The target was a head-tail connector protein from Beijerinckiaceae, possibly a single domain of it.

Target sequence: MTDYIDLADLKAHLNIIGNDDDELLNSKISAASEWIDTWILPLDPLLPVPNPLREAVRKLAADFYEHRESSNNEATIETQFDVFILLLPYREFEF

Starting minibinder: SMGIWILILSKGEVPDQDDLREYLFENLKKIDPDVIVLAKKITEHFIVIGINTPKKYAKEIVKRTRELLKEVFKNVPYKVKIELQEN

This is the structural model for those sequences.
Amino acid sequence: MTDYIDLADLKAHLNIIGNDDDELLNSKISAASEWIDTWILPLDPLLPVPNPLREAVRKLAADFYEHRESSNNEATIETQFDVFILLLPYREFEF
Amino acid sequence: SMGIWILILSKGEVPDQDDLREYLFENLKKIDPDVIVLAKKITEHFIVIGINTPKKYAKEIVKRTRELLKEVFKNVPYKVKIELQEN
Repeated sequence: MTDYIDLADLKAHLNIIGNDDDELLNSKISAASEWIDTWILPLDPLLPVPNPLREAVRKLAADFYEHRESSNNEATIETQFDVFILLLPYREFEF
Repeated sequence: SMGIWILILSKGEVPDQDDLREYLFENLKKIDPDVIVLAKKITEHFIVIGINTPKKYAKEIVKRTRELLKEVFKNVPYKVKIELQEN
């Protein structure tokens, strides 16, 4: 399982400067990456991770982190929907 | 709760995403008053619907949605794929 973004990328996205949440943030990157992997066809491991998938992980991991203590399901559902839309080019669905 | 992702490909132009969202919401809220319905037009022939509802309503919501989409797309060939996400 390859994480699609690194910790520094996610911390920059969230404007986090300190290291107190590093382990938690890494766990959220891993969870988001695993979630995305359930929806897409296998990627070529010899190529860089496509930018839309990096953005998808970034958005989802940030949401997992920001709502880790919240029951605000509507915000999380909207994020998952937006992320799912980013995954469409990496799925099979044709007439 | 259940996330329900519905991918729709149509030989005709798909409806406006806000109109379809509202049509589905107004009908599905009769089953689940707190249903969340999202819609995004990808191309003129491809639209995605997102629905969130408690697990106890998921089967009824899926069944009703298929019926509603059959009416929306009654004059054109279309293909639907429905995928469920438990949470």

All structures and outcomes here were computed from a model, so they are plausible predictions that no experiment has checked.

## Round 1: position 36

The starting design served as the first template, and I was changed to N at position 36, on strand 2. The isoleucine had rested against target E74 and I77. The variant underperformed in silico and was dropped. The model could not place it reliably, so its contacts were unknown, but a polar amide probably made a poor partner for the hydrophobic I77.

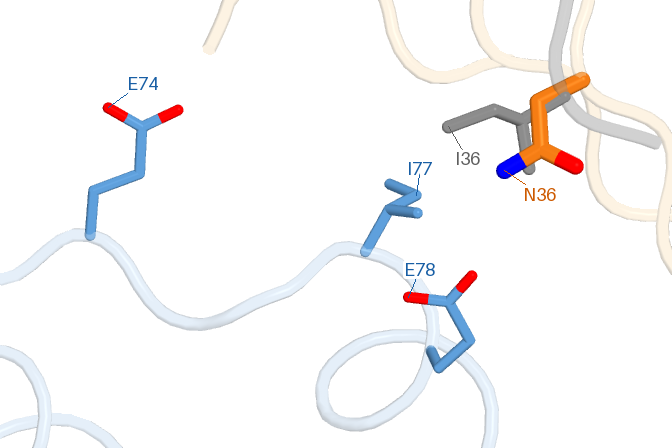
I (gray) to N (orange) at binder position 36, with target E74, I77 and E78 in blue. These views use one predicted model apiece and draw its polar contacts as dashes; the description keeps to bonds found in a majority of the models.

## Round 2: position 10

S to L at position 10 replaced a strand 1 serine that only grazed target F95. The prediction was essentially unchanged, and the template stayed. Leucine found no consistent partner, which may explain why its added bulk brought nothing. Binder W5 gained target I77, while binder L7 and L9 lost some packing.

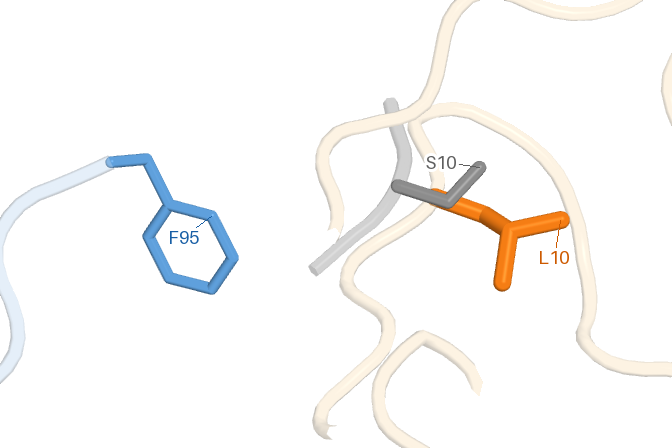
S to L at binder position 10, with target F95.

## Round 3: positions 7 and 9

Strand 1 received L to T at position 7 and L to K at position 9. The first leucine had touched target F84, L88 and F93, and the second target F93, E94 and F95. The pair came out ahead in the prediction and became the template.

Binder T7 kept only target F93, and binder K9 only F95. Among other shifts, binder W5 and L38 both reached target I77. Less bulk at position 7 may have let the sheet settle differently, though neither substitution was tested alone.

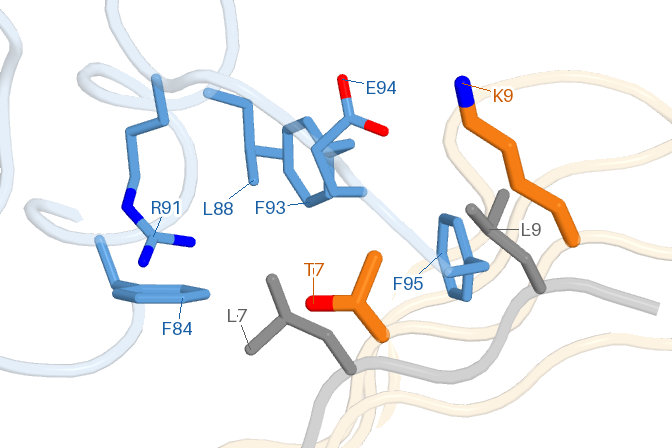
L to T at binder position 7 and L to K at 9, with target F84, L88, R91, F93, E94 and F95.

## Round 4: position 38

L to E at position 38 altered a strand 2 residue that lay against target I77, E78 and F81. The result was a large predicted loss, and the leucine stayed. Glutamate held only target F81, and binder W5 lost target I77. A negative charge was probably costly between hydrophobic side chains and beside the target's acidic E78.

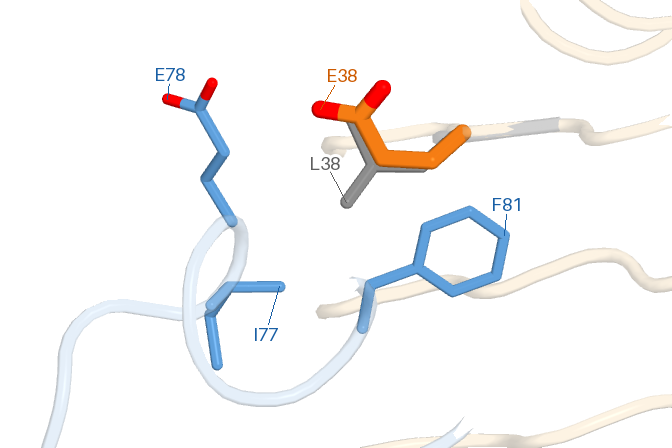
L to E at binder position 38, with target I77, E78 and F81.

## Round 5: positions 38 and 39

This round combined L to R at position 38 with A to Y at position 39, both on strand 2. The leucine had covered target I77, E78 and F81, while the alanine had just brushed F81. The variant fell far behind in the prediction and was discarded.

Arginine formed a salt bridge with target E78 and kept F81, but both it and binder W5 lost target I77. Tyrosine remained marginal. The charge pair apparently could not replace hydrophobic cover, although this round did not separate the two substitutions.

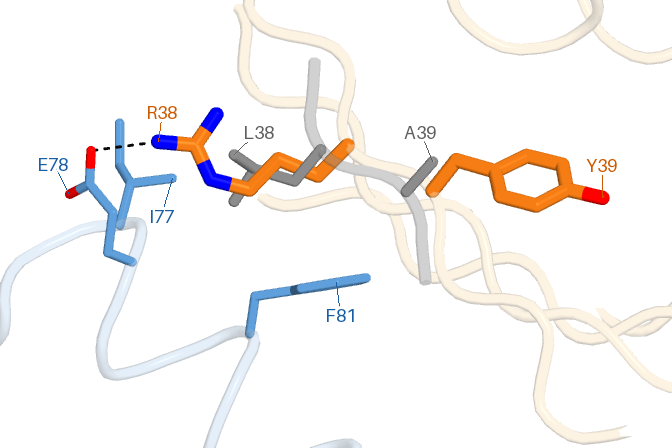
L to R at binder position 38 and A to Y at 39, with target I77, E78 and F81.

## Round 6: position 3

G to A at position 3 added a methyl group on strand 1, where glycine had faintly touched target I77. The variant outperformed the template in silico and replaced it. Alanine lightly met target I77 and Q80, and binder T7 gained target F95. These small changes hardly explained the gain; alanine may also have steadied the strand, being less flexible than glycine.

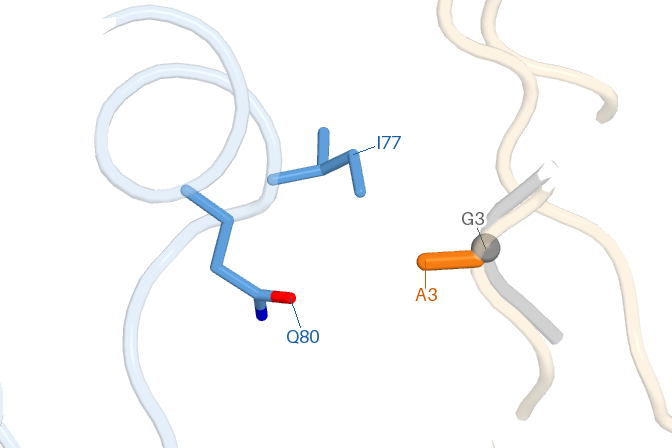
G to A at binder position 3, with target I77 and Q80.

## Round 7: positions 38 and 49

L to A at position 38 came with I to F at position 49, on strand 3. The leucine had contacted target I77, E78 and F81, and the isoleucine had skimmed F81. This design was expected to be a weaker binder and was not kept.

Alanine reached only target F81, and phenylalanine stayed peripheral, although binder V48 gained target L88. Lost packing at position 38 was the likely cause, in keeping with the earlier rounds there, but the larger residue at 49 could have contributed.

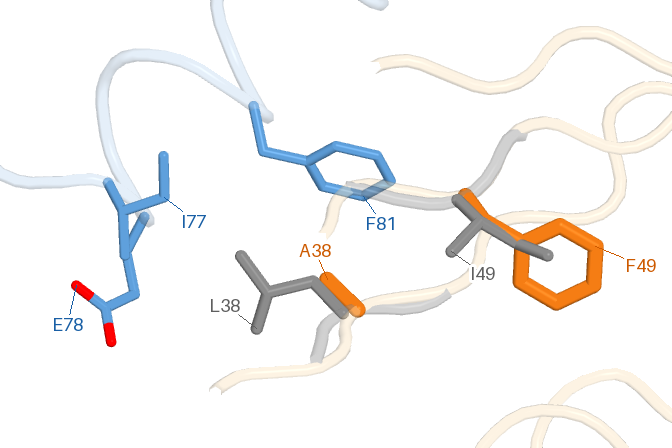
L to A at binder position 38 and I to F at 49, with target I77, E78 and F81.

## Round 8: position 83

On strand 4, E was changed to I at position 83. The glutamate had leaned on target W39 and formed a salt bridge with target R91. A predicted loss followed, so the template stood. Isoleucine touched target W39 and F84, but the bridge was gone and binder W5 lost W39. The new hydrophobic contact seemingly did not repay those losses.

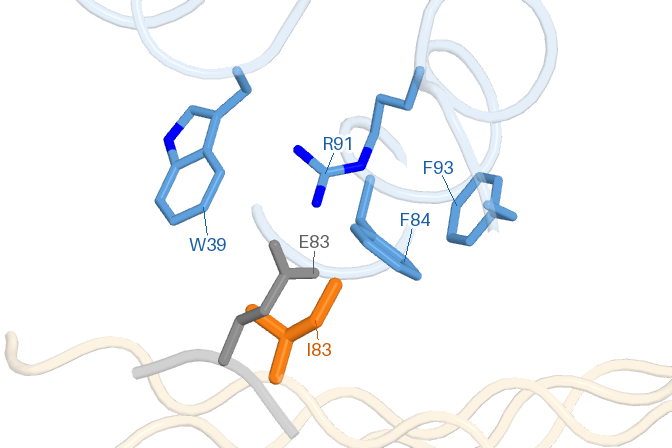
E to I at binder position 83, with target W39, F84, R91 and F93.

## Round 9: position 3

A to S at position 3 added a hydroxyl to the residue lightly touching target I77 and Q80. The two designs came out level in the prediction, and alanine was retained. Serine made the same faint contacts, while binder W5 lost target I77 and binder N87 lost a hydrogen bond to target Q80. Either small side chain seemed adequate, and the tryptophan's contact with I77 did not appear decisive by itself.

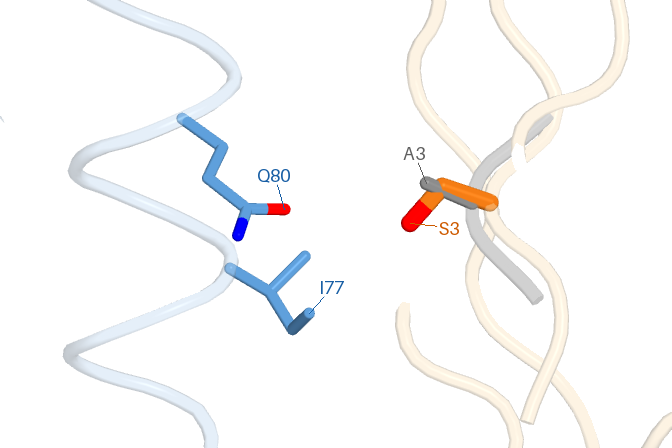
A to S at binder position 3, with target I77 and Q80.

## Round 10: position 52

N to I at position 52 replaced a strand 3 asparagine that sat against target I77. The variant came out behind in the prediction and was set aside. Isoleucine still met I77, but binder W5 lost that residue and binder L38 lost target E78. The branched side chain may have crowded its neighbors despite offering a hydrophobic match.

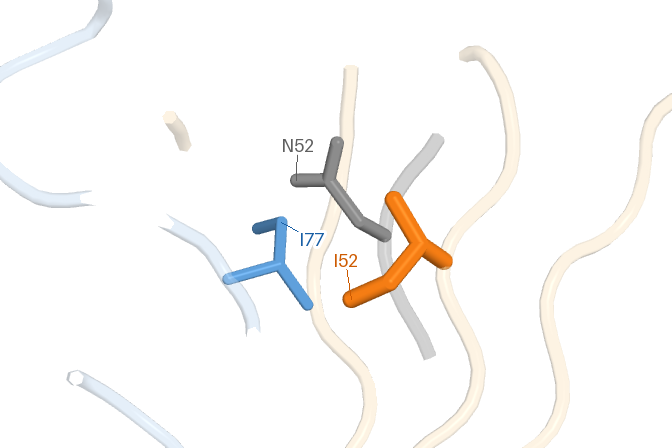
N to I at binder position 52, with target I77.

## Round 11: position 39

A to Y at position 39 was now made alone, where alanine had scarcely reached target F81. It made no appreciable difference in silico and was not carried forward. Tyrosine was equally marginal, probably because it pointed away from the interface. This suggested that the arginine had caused the large predicted loss in round 5.

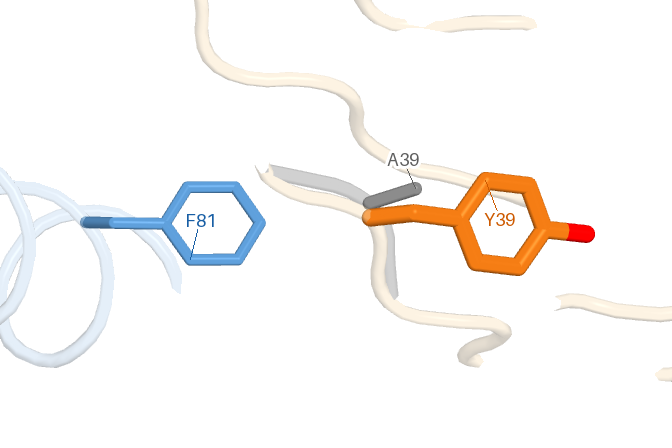
A to Y at binder position 39, with target F81.

## Round 12: position 42

I to T at position 42 changed a strand 2 residue that touched target L88 in this template. There was neither a predicted gain nor a loss, and isoleucine remained. Threonine met target I85 instead, and binder T7 lost target F95. Its similarly branched shape may have preserved enough packing.

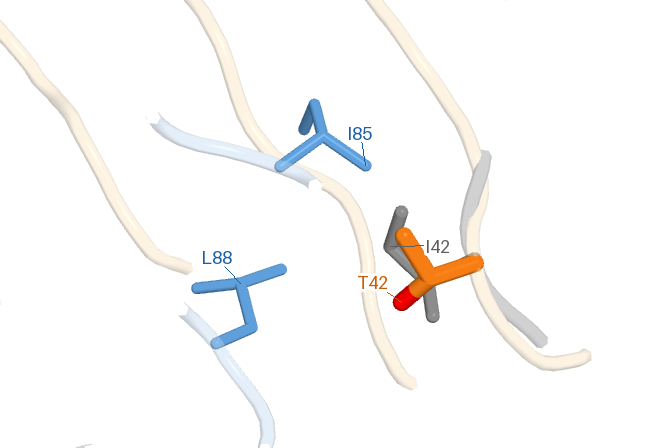
I to T at binder position 42, with target I85 and L88.

## Round 13: positions 79 and 81

Strand 4 received K to P at position 79 and K to M at position 81. Both lysines had touched target F95; the first also hydrogen-bonded to its backbone, and the second lay near the like charge of target R91. The variant performed about as well in silico, leaving the template in place.

Proline kept the packing without the hydrogen bond, and methionine spread across target F93, E94 and F95. Binder K9 bonded to the backbone of target F93, while binder E83 and Q85 lost target W39 and W35, respectively. Gains and losses may have cancelled.

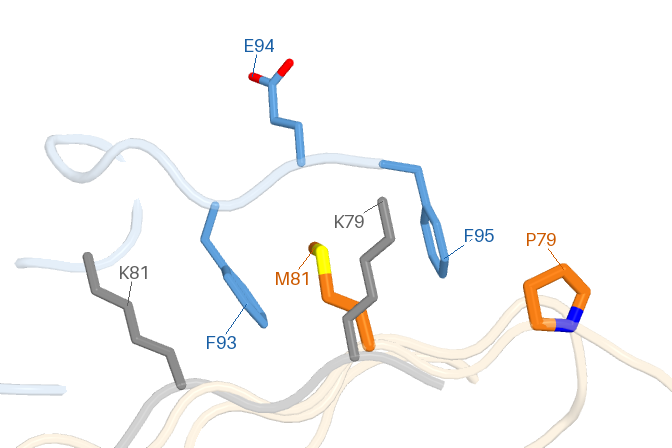
K to P at binder position 79 and K to M at 81, with the old binder overlaid on the new pose beside target F93, E94 and F95.

## Round 14: position 36

I to L at position 36 reshaped a side chain resting on target I77. Predicted binding was much the same, so isoleucine stayed. Leucine kept that contact, binder Q85 gained a hydrogen bond to target Q80, and binder T7 lost target F95. Taken with round 1, this suggested that hydrophobicity mattered more here than exact shape.

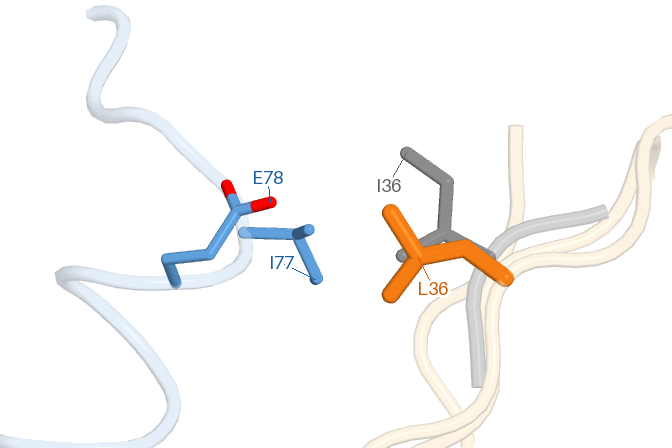
I to L at binder position 36, with target I77 and E78.

## Round 15: position 46

F to Y at position 46 added a hydroxyl to the strand 3 ring that lay on target L88. This brought a predicted gain, and the variant became the template.

Tyrosine still met L88, now joined by binder V48. Binder K9 hydrogen-bonded to the backbone of target F93, and binder K11 picked up target F95 as binder T7 and K81 released it. With no new partner for tyrosine itself, the benefit may have come indirectly, through a reseating of the target's terminal loop.

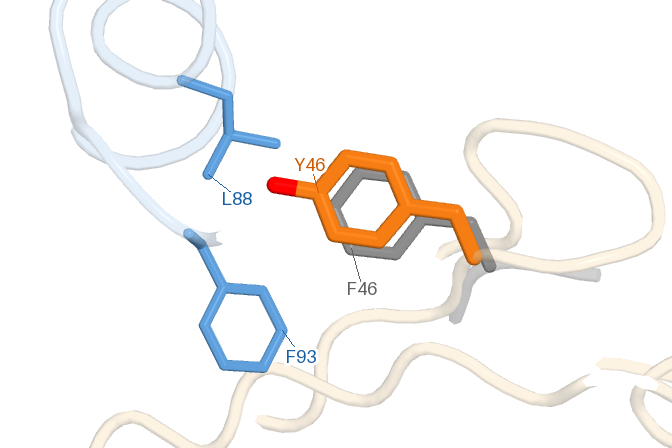
F to Y at binder position 46, with target L88 and F93.

## Round 16: position 5

W to Y at position 5 exchanged the strand 1 aromatic nestled among target W39, I77, Q80, F81 and F84. The variant underperformed in silico, and tryptophan was kept. Tyrosine retained the three aromatic partners and added target W35, but lost I77 and Q80. Its smaller ring probably could not span the same patch.

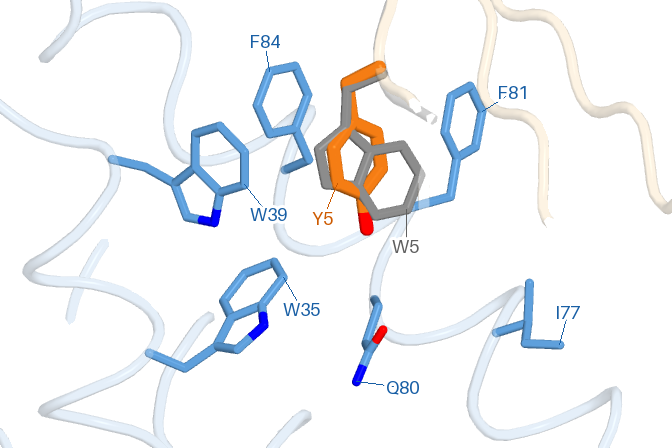
W to Y at binder position 5, with target W35, W39, I77, Q80, F81 and F84.

## Round 17: positions 78 and 79

Y to F at position 78 was paired with K to R at position 79, on strand 4. The tyrosine had grazed target F95, while the lysine had lain along target F93 and F95 and hydrogen-bonded to the backbone of E94. The pair came out behind in the prediction and was dropped.

Phenylalanine made no lasting contact, and arginine engaged only target F95, through packing and a backbone hydrogen bond. Binder T7 and K81 also lost target F93. Uncovering that ring was a plausible cause, but it could not be assigned to either substitution.

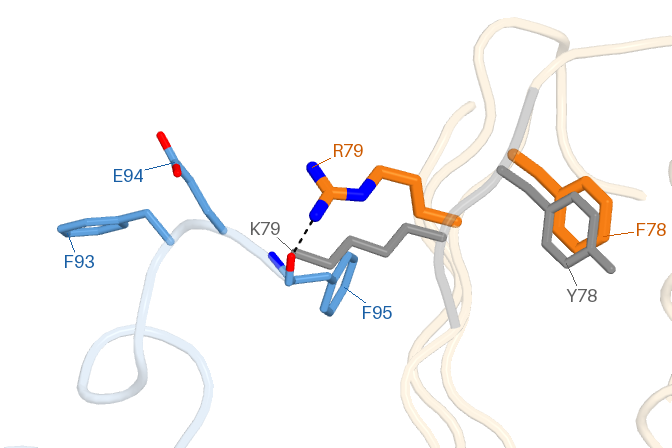
Y to F at binder position 78 and K to R at 79, with target F93, E94 and F95.

## Round 18: positions 39 and 85

A to L at position 39 accompanied Q to M at position 85, on strand 4. The alanine had brushed target F81, and the glutamine had rested on target W35 and W39. The prediction hardly moved, and neither substitution was adopted. Both new residues repeated the old contacts, suggesting that methionine could lie along the tryptophans much as glutamine did.

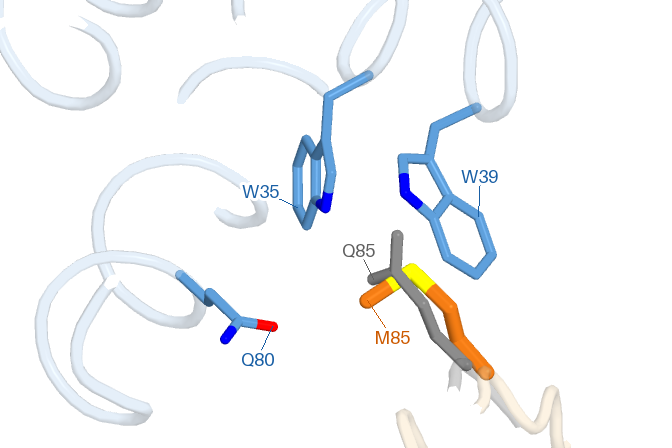
Q to M at binder position 85, with target W35, W39 and Q80.

## The final design and what the predictions favored

Best design overall: SMAIWITIKSKGEVPDQDDLREYLFENLKKIDPDVIVLAKKITEHYIVIGINTPKKYAKEIVKRTRELLKEVFKNVPYKVKIELQEN

It carried G to A at position 3, L to T at position 7, L to K at position 9 and F to Y at position 46. It came out far ahead of the start in the prediction, with a confidently modelled interface.

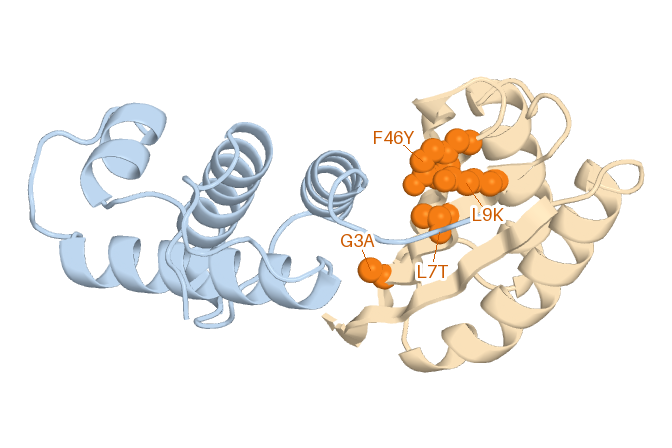
The final complex, with the target pale blue, the binder pale orange and side chains that differ from the start as orange spheres.

The predictions favored a sheet that laid hydrophobic side chains over the target's helical I77, F81, F84, I85 and L88. On the binder, that meant tryptophan at 5, leucine at 38 and isoleucine or leucine at 36, supported by the untested K40 and V48. Tyrosine was preferred to phenylalanine at 46, and asparagine to isoleucine at 52.

Around the target's terminal loop, the model favored side chains that combined packing with polar groups. Binder E83 paired with target R91, and binder K9 and K79 lay along target F93 and F95 while hydrogen-bonding to the loop's backbone. Binder T7 and K9 were supported only as a pair. Alanine or serine suited binder position 3, and positions 10, 39, 42 and 85 tolerated the substitutions tried.

Above all, the predictions argued against either charge at binder position 38. They also disfavored asparagine at 36, a smaller ring at 5, giving up the salt bridge at 83 and, less certainly, a shortened side chain at 38 or changes that uncovered target F93.